A histidine, the only one in the target, sits on a helix beside a patch of nonpolar side chains and an adjoining strand. This site belongs to a STAS domain-containing protein from Halomonadaceae, and the binder designed against it was a 113-residue nanobody. All structures and outcomes here are model predictions, untested by experiment.

Target sequence: MTTLLSMPQVSLIAQPCALAVQGDLNVNAAAELAAAGVKWLESSRLADVVLDFSGVTKASSAAISVLFEWLRACHSLGIVVTSIALSTPLERLTSLAELDALIGSPNAEA

Starting nanobody: EVQLVESGGGVVQPGGSLRLSCVASRITYRLLIMAWYRQTPGNQRDWLATIISPSAIAYADSVKGRFTVSRDNAKNTVYLQMNSLRPEDTALYYCRDEQHGYWGQGTLVTVSS

The predicted pose of the binder on its target:
């Protein structure tokens, strides 16, 4: 495994077929994490990948935005996303996010 | 294991509209991250859109502004509204559970004069 980005409260880790986030993925870190993951995906030559958010410690719309950036990159690169692992806080956020106020405005438009 | 069933495909003239539906076989199974894809013969499946919530949606450039994805969580159903259809939109359309990697069987859309 390789650390792609290490910030005070969050890290991005590459595993053989996985891109993993560990820590507090807040709005201040989201753009850098998104960009670092996209760069790794572009150079990876992977046929498939797991997007692993199981280590994200807090619910945040920023984490959803990063997820969309990586999904878009995978789709554009022809990389099959085999699964997406969510942490309990993130599962709760996505399950309760029937309303726009819980998730906020989407940042990832194609 | 969850089965995804697409419906709503058919034959339509250029400029027409269709609405596709994707439903899970088990109503109690939560579909959190859902996507639409399409495939033409001899090509890989092309991503069209992914939805998590009404305000968390992404589209491929090729369909942005013409296609709209939505969901009804009470019915565990995801929709793809396709407007201003073109002959190049002719394809087999799939929904996919992106979280778990499950594919539907596909529904055929044919756009022809």
């Amino acid at each position: 495994m390789t650390t792609l980005l290490s910030m005070p409260q969050v890290s991005l880790i590459a595993q053989p077929c996985a891109l993993a986030v560990q820590g507090d993925l807040n709005v201040n870190a989201a753009a850098e994490l998104a960009a670092a993951g996209v760069k790794w995906l572009e150079s990876s030559r992977l046929a498939d990948v797991v997007l692993d958010f199981s280590g994200v410690t807090k619910a945040s719309s920023a984490a959803i935005s990063v997820l969309f950036e990586w999904l878009r990159a995978c789709h554009s690169l022809g990389i099959v996303v085999t699964s997406i692992a969510l942490s309990t806080p993130l599962e709760r956020l996505t399950s309760l996010a029937e309303l726009d106020a819980l998730i906020g405005s989407p940042n990832a438009e194609a | 294991e969850v089965q995804l069933v697409e419906s709503g495909g058919g034959v339509v003239q250029p400029g027409g509209s269709l609405r596709l539906s994707c439903v899970a076989s088990r109503i109690t199974y939560r579909l959190l991250i859902m996507a639409w894809y399409r495939q033409t013969p001899g090509n890989q499946r092309d991503w069209l859109a992914t939805i998590i919530s009404p305000s968390a949606i992404a589209y491929a450039d090729s369909v942005k502004g013409r296609f709209t994805v939505s969901r009804d969580n009470a019915k565990n159903t995801v929709y793809l509204q396709m407007n201003s259809l073109r002959p190049e939109d002719t394809a087999l359309y799939y929904c996919r559970d992106e979280q778990h990697g499950y594919w539907g069987q596909g529904t055929l859309v044919t756009v022809s004069s």

Numbering runs sequentially along each chain and follows no antibody scheme. At the start, the binder's Tyr37, Trp47 and Glu98 hydrogen-bonded to target His75, and its CDR2 loop covered target Phe68. CDR3 ran along the target's Val81–Ile84 stretch, while CDR1 reached target Ile84 and Ser95.

## Step 1: p.Ile33Phe

With p.Ile33Phe in CDR1, predicted binding was reduced. The isoleucine had rested on target Ile84, and the ring also reached Leu67 and Leu86, but binder Thr50 lost target Phe68. The extra bulk may have disturbed the neighbouring fit. Ile33 was kept.

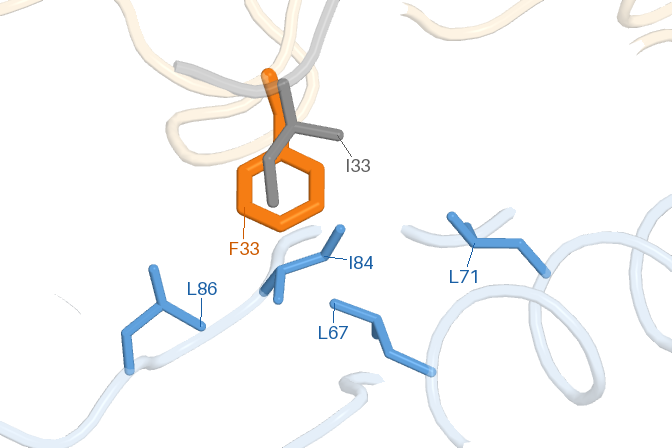
Binder p.Ile33Phe near target Leu67, Ile84 and Leu86, with the old side chain gray, the new one orange and target residues blue. Dashes in these pictures mark polar contacts in a single prediction; a bond that most other predictions lack is treated as absent in the text.

## Step 2: p.Gly101Phe

The CDR3 substitution p.Gly101Phe was predicted to be strongly deleterious. The glycine had only grazed target Thr82, and the variant could not be placed reliably. The loop may need glycine's small size or backbone freedom here.

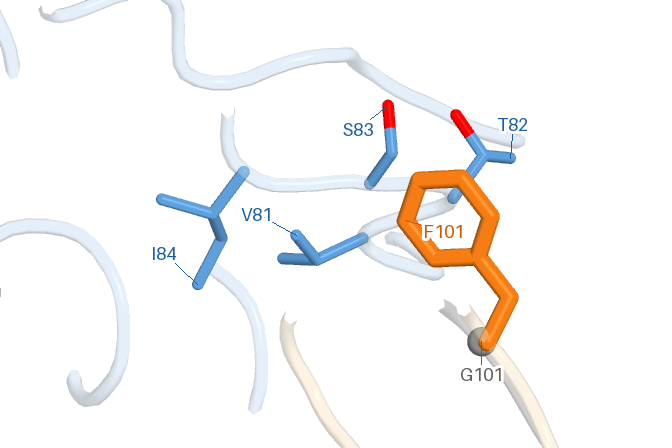
Binder p.Gly101Phe, laid onto the earlier pose, by target Val81, Thr82 and Ile84.

## Step 3: p.Ser53Asn

Predicted binding was essentially unchanged by p.Ser53Asn in CDR2. Serine had brushed target Ala97, and asparagine brushed both Thr94 and Ala97. Binder Glu98 gained a backbone hydrogen bond to target Ile84, with no evident benefit. Ser53 stayed.

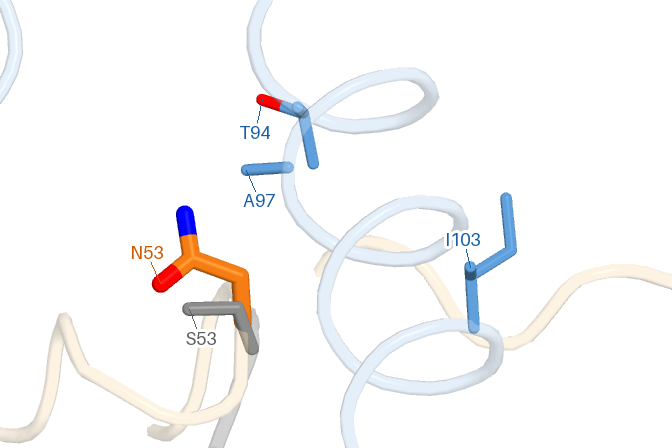
Binder p.Ser53Asn near target Thr94 and Ala97.

## Step 4: p.Arg30Glu, p.Ile33Met, p.Gly101Asp

A variant combining p.Arg30Glu and p.Ile33Met in CDR1 with p.Gly101Asp in CDR3 scored far below the best design so far. Arg30 had hydrogen-bonded to target Ser95 and Ile33 had lain against target Ile84, but now no dependable complex emerged. The charge reversal and the loss of glycine were both plausible causes, though neither was isolated.

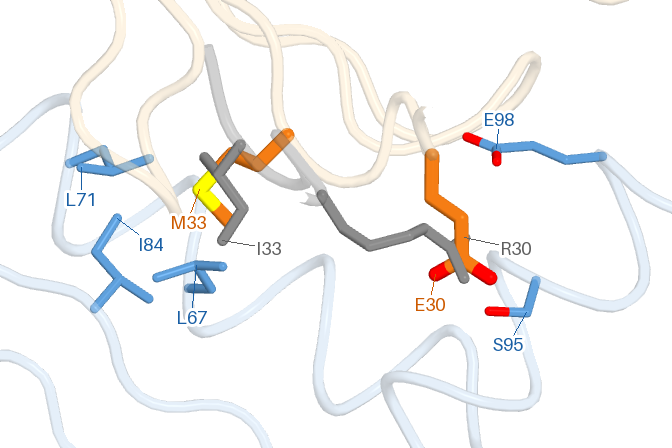
Binder p.Ile33Met and p.Arg30Glu with target Leu67, Ile84, Ser95 and Glu98.

## Step 5: p.Gln99Ile

The design carrying p.Gln99Ile in CDR3 was expected to be a weaker binder. Like glutamine, isoleucine lay against target Ile84 and paired with its backbone, and binder Ser53 gained a contact with target Leu99. These contacts did not explain the decline. Gln99 was retained.

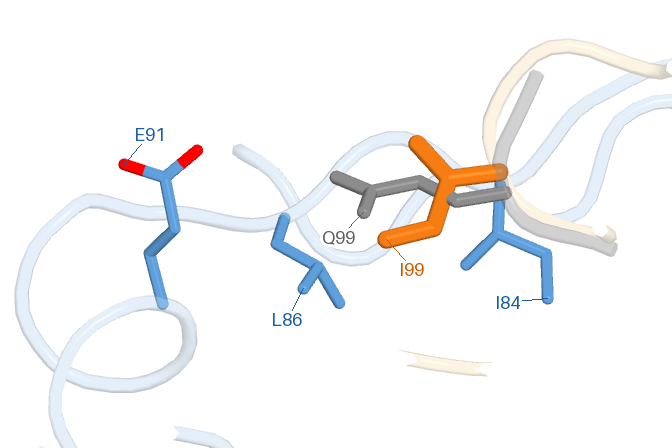
Binder p.Gln99Ile beside target Ile84, Leu86 and Glu91.

## Step 6: p.Leu32Asn

With p.Leu32Asn in CDR1, predicted binding was improved. Leucine had only skimmed target Leu86, Thr94 and Ser95, whereas asparagine settled against Thr94 and hydrogen-bonded to it. A compact amide probably suited this hydroxyl-bearing part of the helix better. Binder Glu98 also gained a backbone bond to target Ile84, while Thr50 left target Phe68. Asn32 was carried forward.

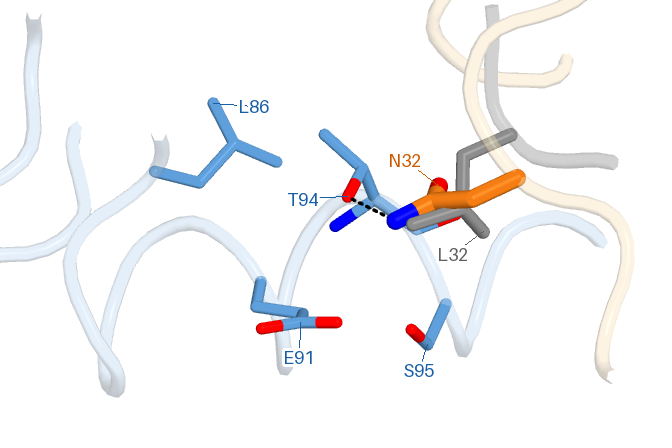
Binder p.Leu32Asn facing target Leu86, Thr94 and Ser95.

## Step 7: p.Asn32Leu, p.Ile33Phe, p.Ile52Leu

Together, p.Asn32Leu and p.Ile33Phe in CDR1 and p.Ile52Leu in CDR2 were predicted to be highly deleterious. Asn32 had bonded to target Thr94, Ile33 had touched Ile84 and Leu86, and Ile52 had nestled among Ile64, Leu67, Phe68 and Thr94. The variant's position on the target was uncertain. Leu32 and Phe33 had each been less favourable before, so Leu52 could not be judged alone.

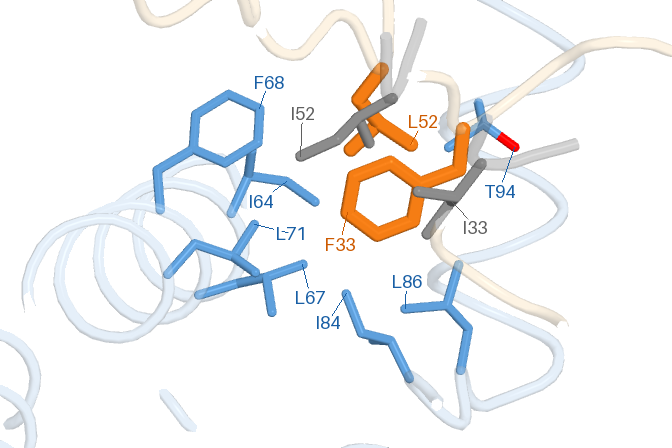
Binder p.Ile52Leu and p.Ile33Phe among target Ile64, Leu67, Phe68, Ile84 and Leu86.

## Step 8: p.Arg96Ser

Predicted binding was sharply reduced by p.Arg96Ser in CDR3. Arginine had hydrogen-bonded to the backbone of target Val81; serine, probably too short, made no lasting contact. The nanobody shifted, its Tyr37 taking up the Val81 bond and its Ile52 losing target Leu67. Arg96 remained.

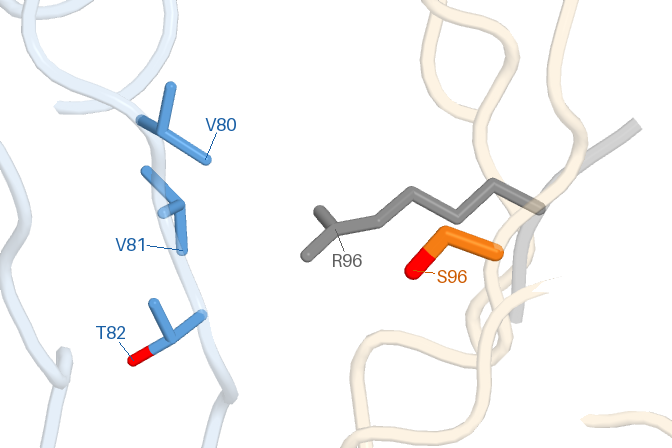
Binder p.Arg96Ser next to target Val81 and Thr82.

## Step 9: p.Asn32Pro

The CDR1 variant p.Asn32Pro scored above the best design so far. Proline gave up the bond to target Thr94 and had no stable contact of its own. Elsewhere, binder Thr50 regained target Phe68, Pro54 met target Glu98, and the Tyr59 backbone bonded to target Arg72, while hydrogen bonds from binder Trp47 to His75 and binder Glu98 to Ile84 disappeared. The benefit was presumably indirect, perhaps from a stiffer loop. Pro32 was adopted.

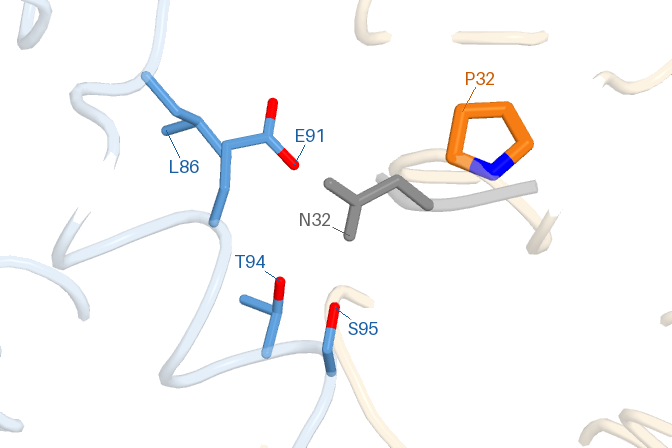
Binder p.Asn32Pro near target Glu91, Thr94 and Ser95.

## Step 10: p.Gln99Tyr

With p.Gln99Tyr in CDR3, the nanobody was expected to be a much weaker binder. By now Gln99 hydrogen-bonded to target Glu91 as well as pairing with Ile84. Tyrosine left the binding mode unresolved. As isoleucine had also fared worse, a slender polar side chain seemed to suit this strand edge, and Gln99 stayed.

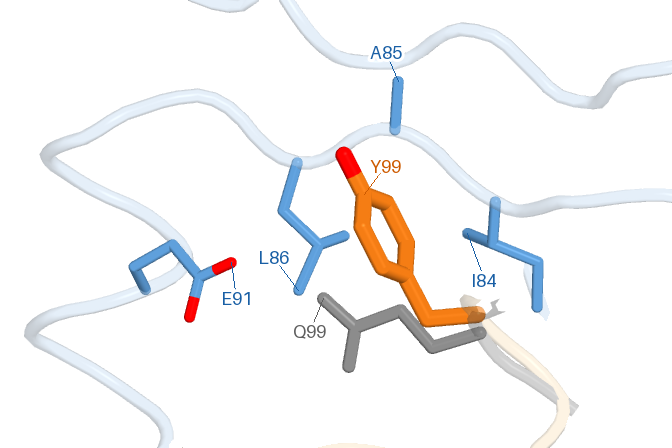
Binder p.Gln99Tyr, laid onto the earlier pose, with target Ile84, Leu86 and Glu91.

## Step 11: p.Ser53Lys, p.Tyr59Phe, p.Glu98Lys

The combination of p.Ser53Lys and p.Tyr59Phe in CDR2 with p.Glu98Lys in CDR3 scored far below the best design so far. Ser53 had been peripheral, Tyr59 had reached target Arg72 through its backbone, and binder Glu98 had bonded to target His75 and touched Ile84. No trustworthy placement was found. The charge reversal beside His75 was a likely but unproven cause.

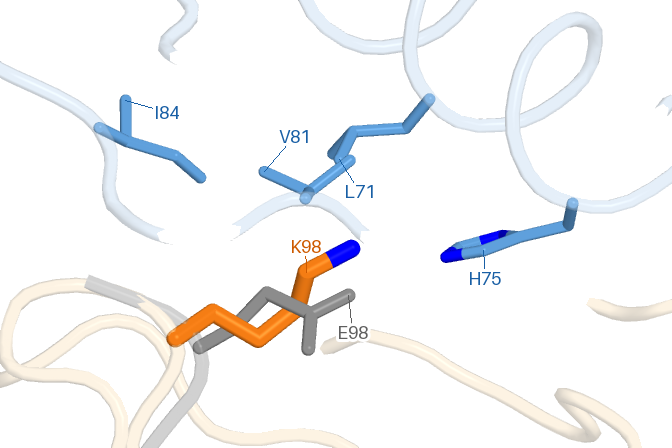
Binder p.Glu98Lys, laid onto the earlier pose, near target His75, Val81 and Ile84.

## Step 12: p.Arg30Asn

In CDR1, p.Arg30Asn was predicted to be deleterious. Arginine had formed a salt bridge with target Glu91, bonded to Thr94 and leaned on Ser95. Asparagine, shorter and uncharged, merely grazed Ser95. The binder moved, and new hydrogen bonds from its Ser53 and Ser55 to target Asp100 apparently did not compensate. Arg30 was kept.

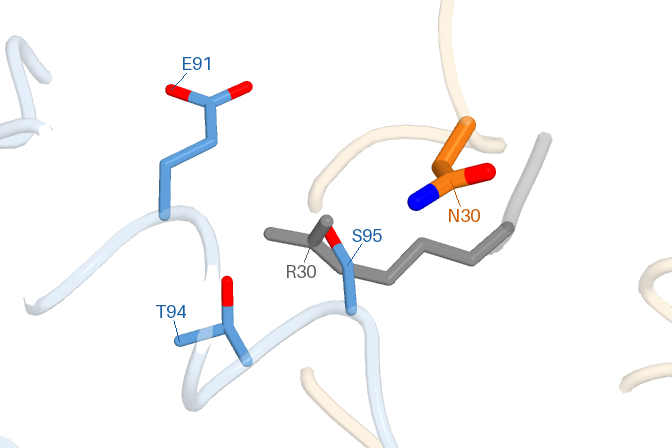
Binder p.Arg30Asn opposite target Glu91, Thr94 and Ser95.

## Step 13: p.Pro54Thr

Predicted binding was reduced after p.Pro54Thr in CDR2. Proline had rested against target Glu98 and Ala101, whereas threonine hydrogen-bonded to Asp100. Binder Arg71 also lost its salt bridge to target Glu98. The proline may have held the loop in a useful shape, and it was retained.

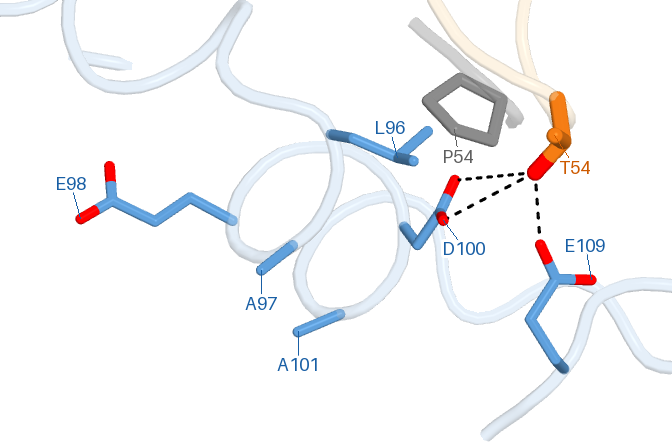
Binder p.Pro54Thr by target Glu98, Asp100 and Ala101.

## Step 14: p.Ile52Gln

The CDR2 substitution p.Ile52Gln gave what was expected to be a far weaker binder. Isoleucine had fitted against target Ile64, Leu67, Phe68 and Thr94, and with glutamine no convincing complex formed. Burying an amide in this largely nonpolar patch was probably costly. Ile52 stayed.

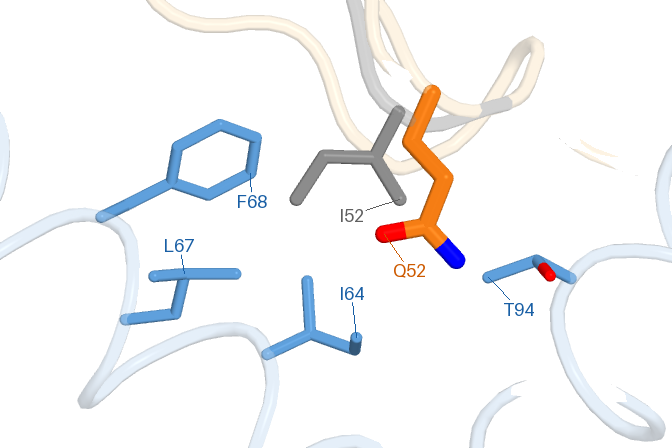
Binder p.Ile52Gln, laid onto the earlier pose, among target Ile64, Leu67, Phe68 and Thr94.

## Step 15: p.Pro32Asn, p.Ser53Thr, p.Ala58Leu

With p.Pro32Asn in CDR1 and p.Ser53Thr and p.Ala58Leu in CDR2, predicted binding was improved. Alanine had touched only target Phe68, while leucine also covered Leu71 and Arg72. Unlike proline, Asn32 hydrogen-bonded to target Thr94 and the Ser95 backbone. Thr53 remained marginal.

The pose adjusted: binder Ile52 traded target Thr94 for Leu71, Trp47 bonded to target His75 again, and Arg71 reached the target Thr94 backbone. Binder Arg30 and Thr50 lost their packing against target Ser95 and Phe68, respectively. Fuller coverage of the nonpolar helix face plausibly helped, but no substitution could be credited alone. All three were carried forward.

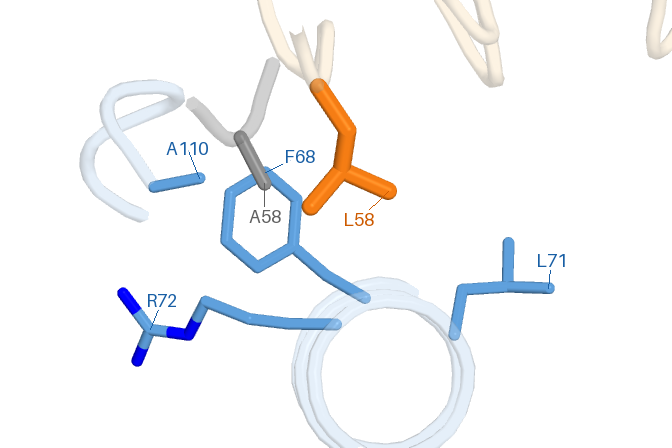
Binder p.Ala58Leu against target Phe68, Leu71 and Arg72.

## Step 16: p.Glu98Arg

The CDR3 substitution p.Glu98Arg was predicted to be strongly deleterious. Arginine preserved the backbone pairing with target Ile84 and added a bond to the Val81 backbone. However, the nanobody shifted, its Arg96 lost target Val81 and Thr82, and its Trp47 lost the His75 hydrogen bond. The new positive charge may have displaced Arg96, consistent with the poor showing of the Lys98 combination. Binder Glu98 was kept.

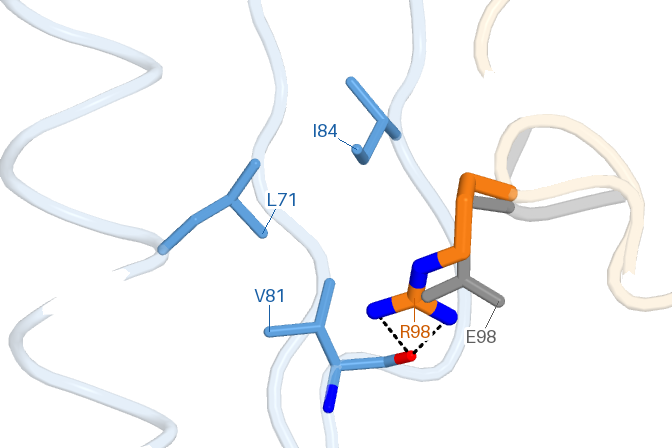
Binder p.Glu98Arg near target Leu71, Val81 and Ile84.

## Step 17: p.Ile52Asp, p.Ser55Arg, p.Arg96Lys

A design with p.Ile52Asp and p.Ser55Arg in CDR2 and p.Arg96Lys in CDR3 scored far below the best design so far. In a shifted pose, Asp52 kept only target Phe68 from the isoleucine's nonpolar patch. Arg55 found no steady partner, and Lys96 held the target Val81 backbone but not Thr82. A charge at position 52 was a likely liability, given the glutamine result, though the three effects were inseparable.

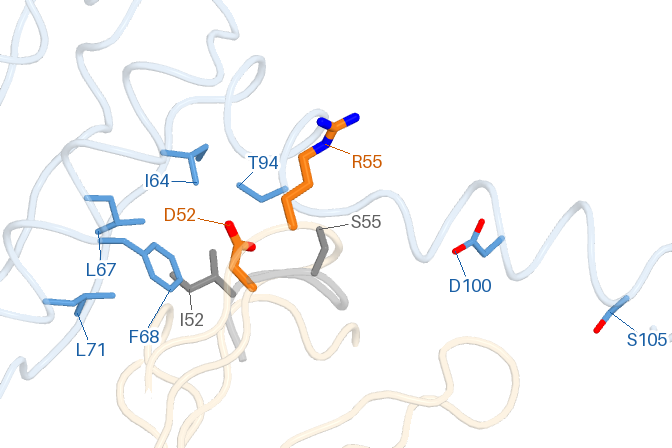
Binder p.Ile52Asp and p.Ser55Arg with target Ile64, Leu67, Phe68, Leu71 and Ser105.

## Step 18: p.Ser55Tyr

Predicted binding was greatly reduced by p.Ser55Tyr in CDR2. Serine had lightly touched target Ser105, Pro106 and Asn107, while tyrosine made no consistent contact. The pose changed, and binder Asn32 no longer lay against target Ser95. There may have been too little room for a large side chain, which would also fit the Arg55 variant. Ser55 was retained.

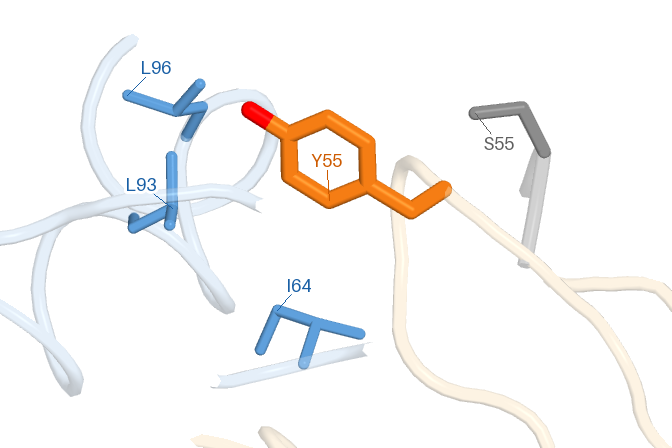
Binder p.Ser55Tyr, with the old binder laid onto the new pose, near target Ile64, Leu93 and Leu96.

## The resulting design

The best design overall came from step 15 and differed from the start by p.Leu32Asn, p.Ser53Thr and p.Ala58Leu. It was expected to be a much stronger binder than the starting nanobody, and its interface was modelled with confidence.

Final nanobody: EVQLVESGGGVVQPGGSLRLSCVASRITYRLNIMAWYRQTPGNQRDWLATIITPSAILYADSVKGRFTVSRDNAKNTVYLQMNSLRPEDTALYYCRDEQHGYWGQGTLVTVSS

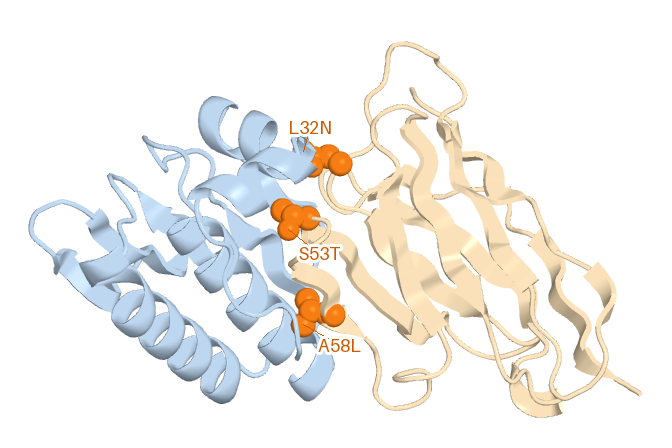
The whole final complex, with the target pale blue, the binder pale orange and side chains that differ from the start as orange spheres.

## What this target wants

The predictions favoured aliphatic side chains over the target's nonpolar surface. Binder Ile52 covered Ile64, Leu67, Phe68 and Leu71, and binder Ile33 met Ile84, Leu86 and Thr94. Leu58 extended the coverage along the Phe68 helix, although it was never tested alone. Framework Trp47 stood against target His75.

Around that core, they favoured polar groups with the reach to bond to the target. Binder Arg96 held the Val81 and Thr82 backbone, while binder Glu98 and Gln99 paired with the Ile84 backbone and Gln99 also reached Glu91. Binder Asn32 and framework Arg71 and Asn73 engaged target Thr94 and Ser95. Proline also served at position 32, so a hydrogen bond there was not essential. Arg30 and Pro54 were each preferred to their singly tested replacements, and Gly101 and Ser55 were best left small.

The predictions disfavoured polar or charged residues at binder position 52, a short side chain at 96, positive charge at 98, isoleucine or tyrosine at 99, and aromatic bulk at 33, 55 or 101. Added contacts were a poor guide when they came at the expense of existing ones.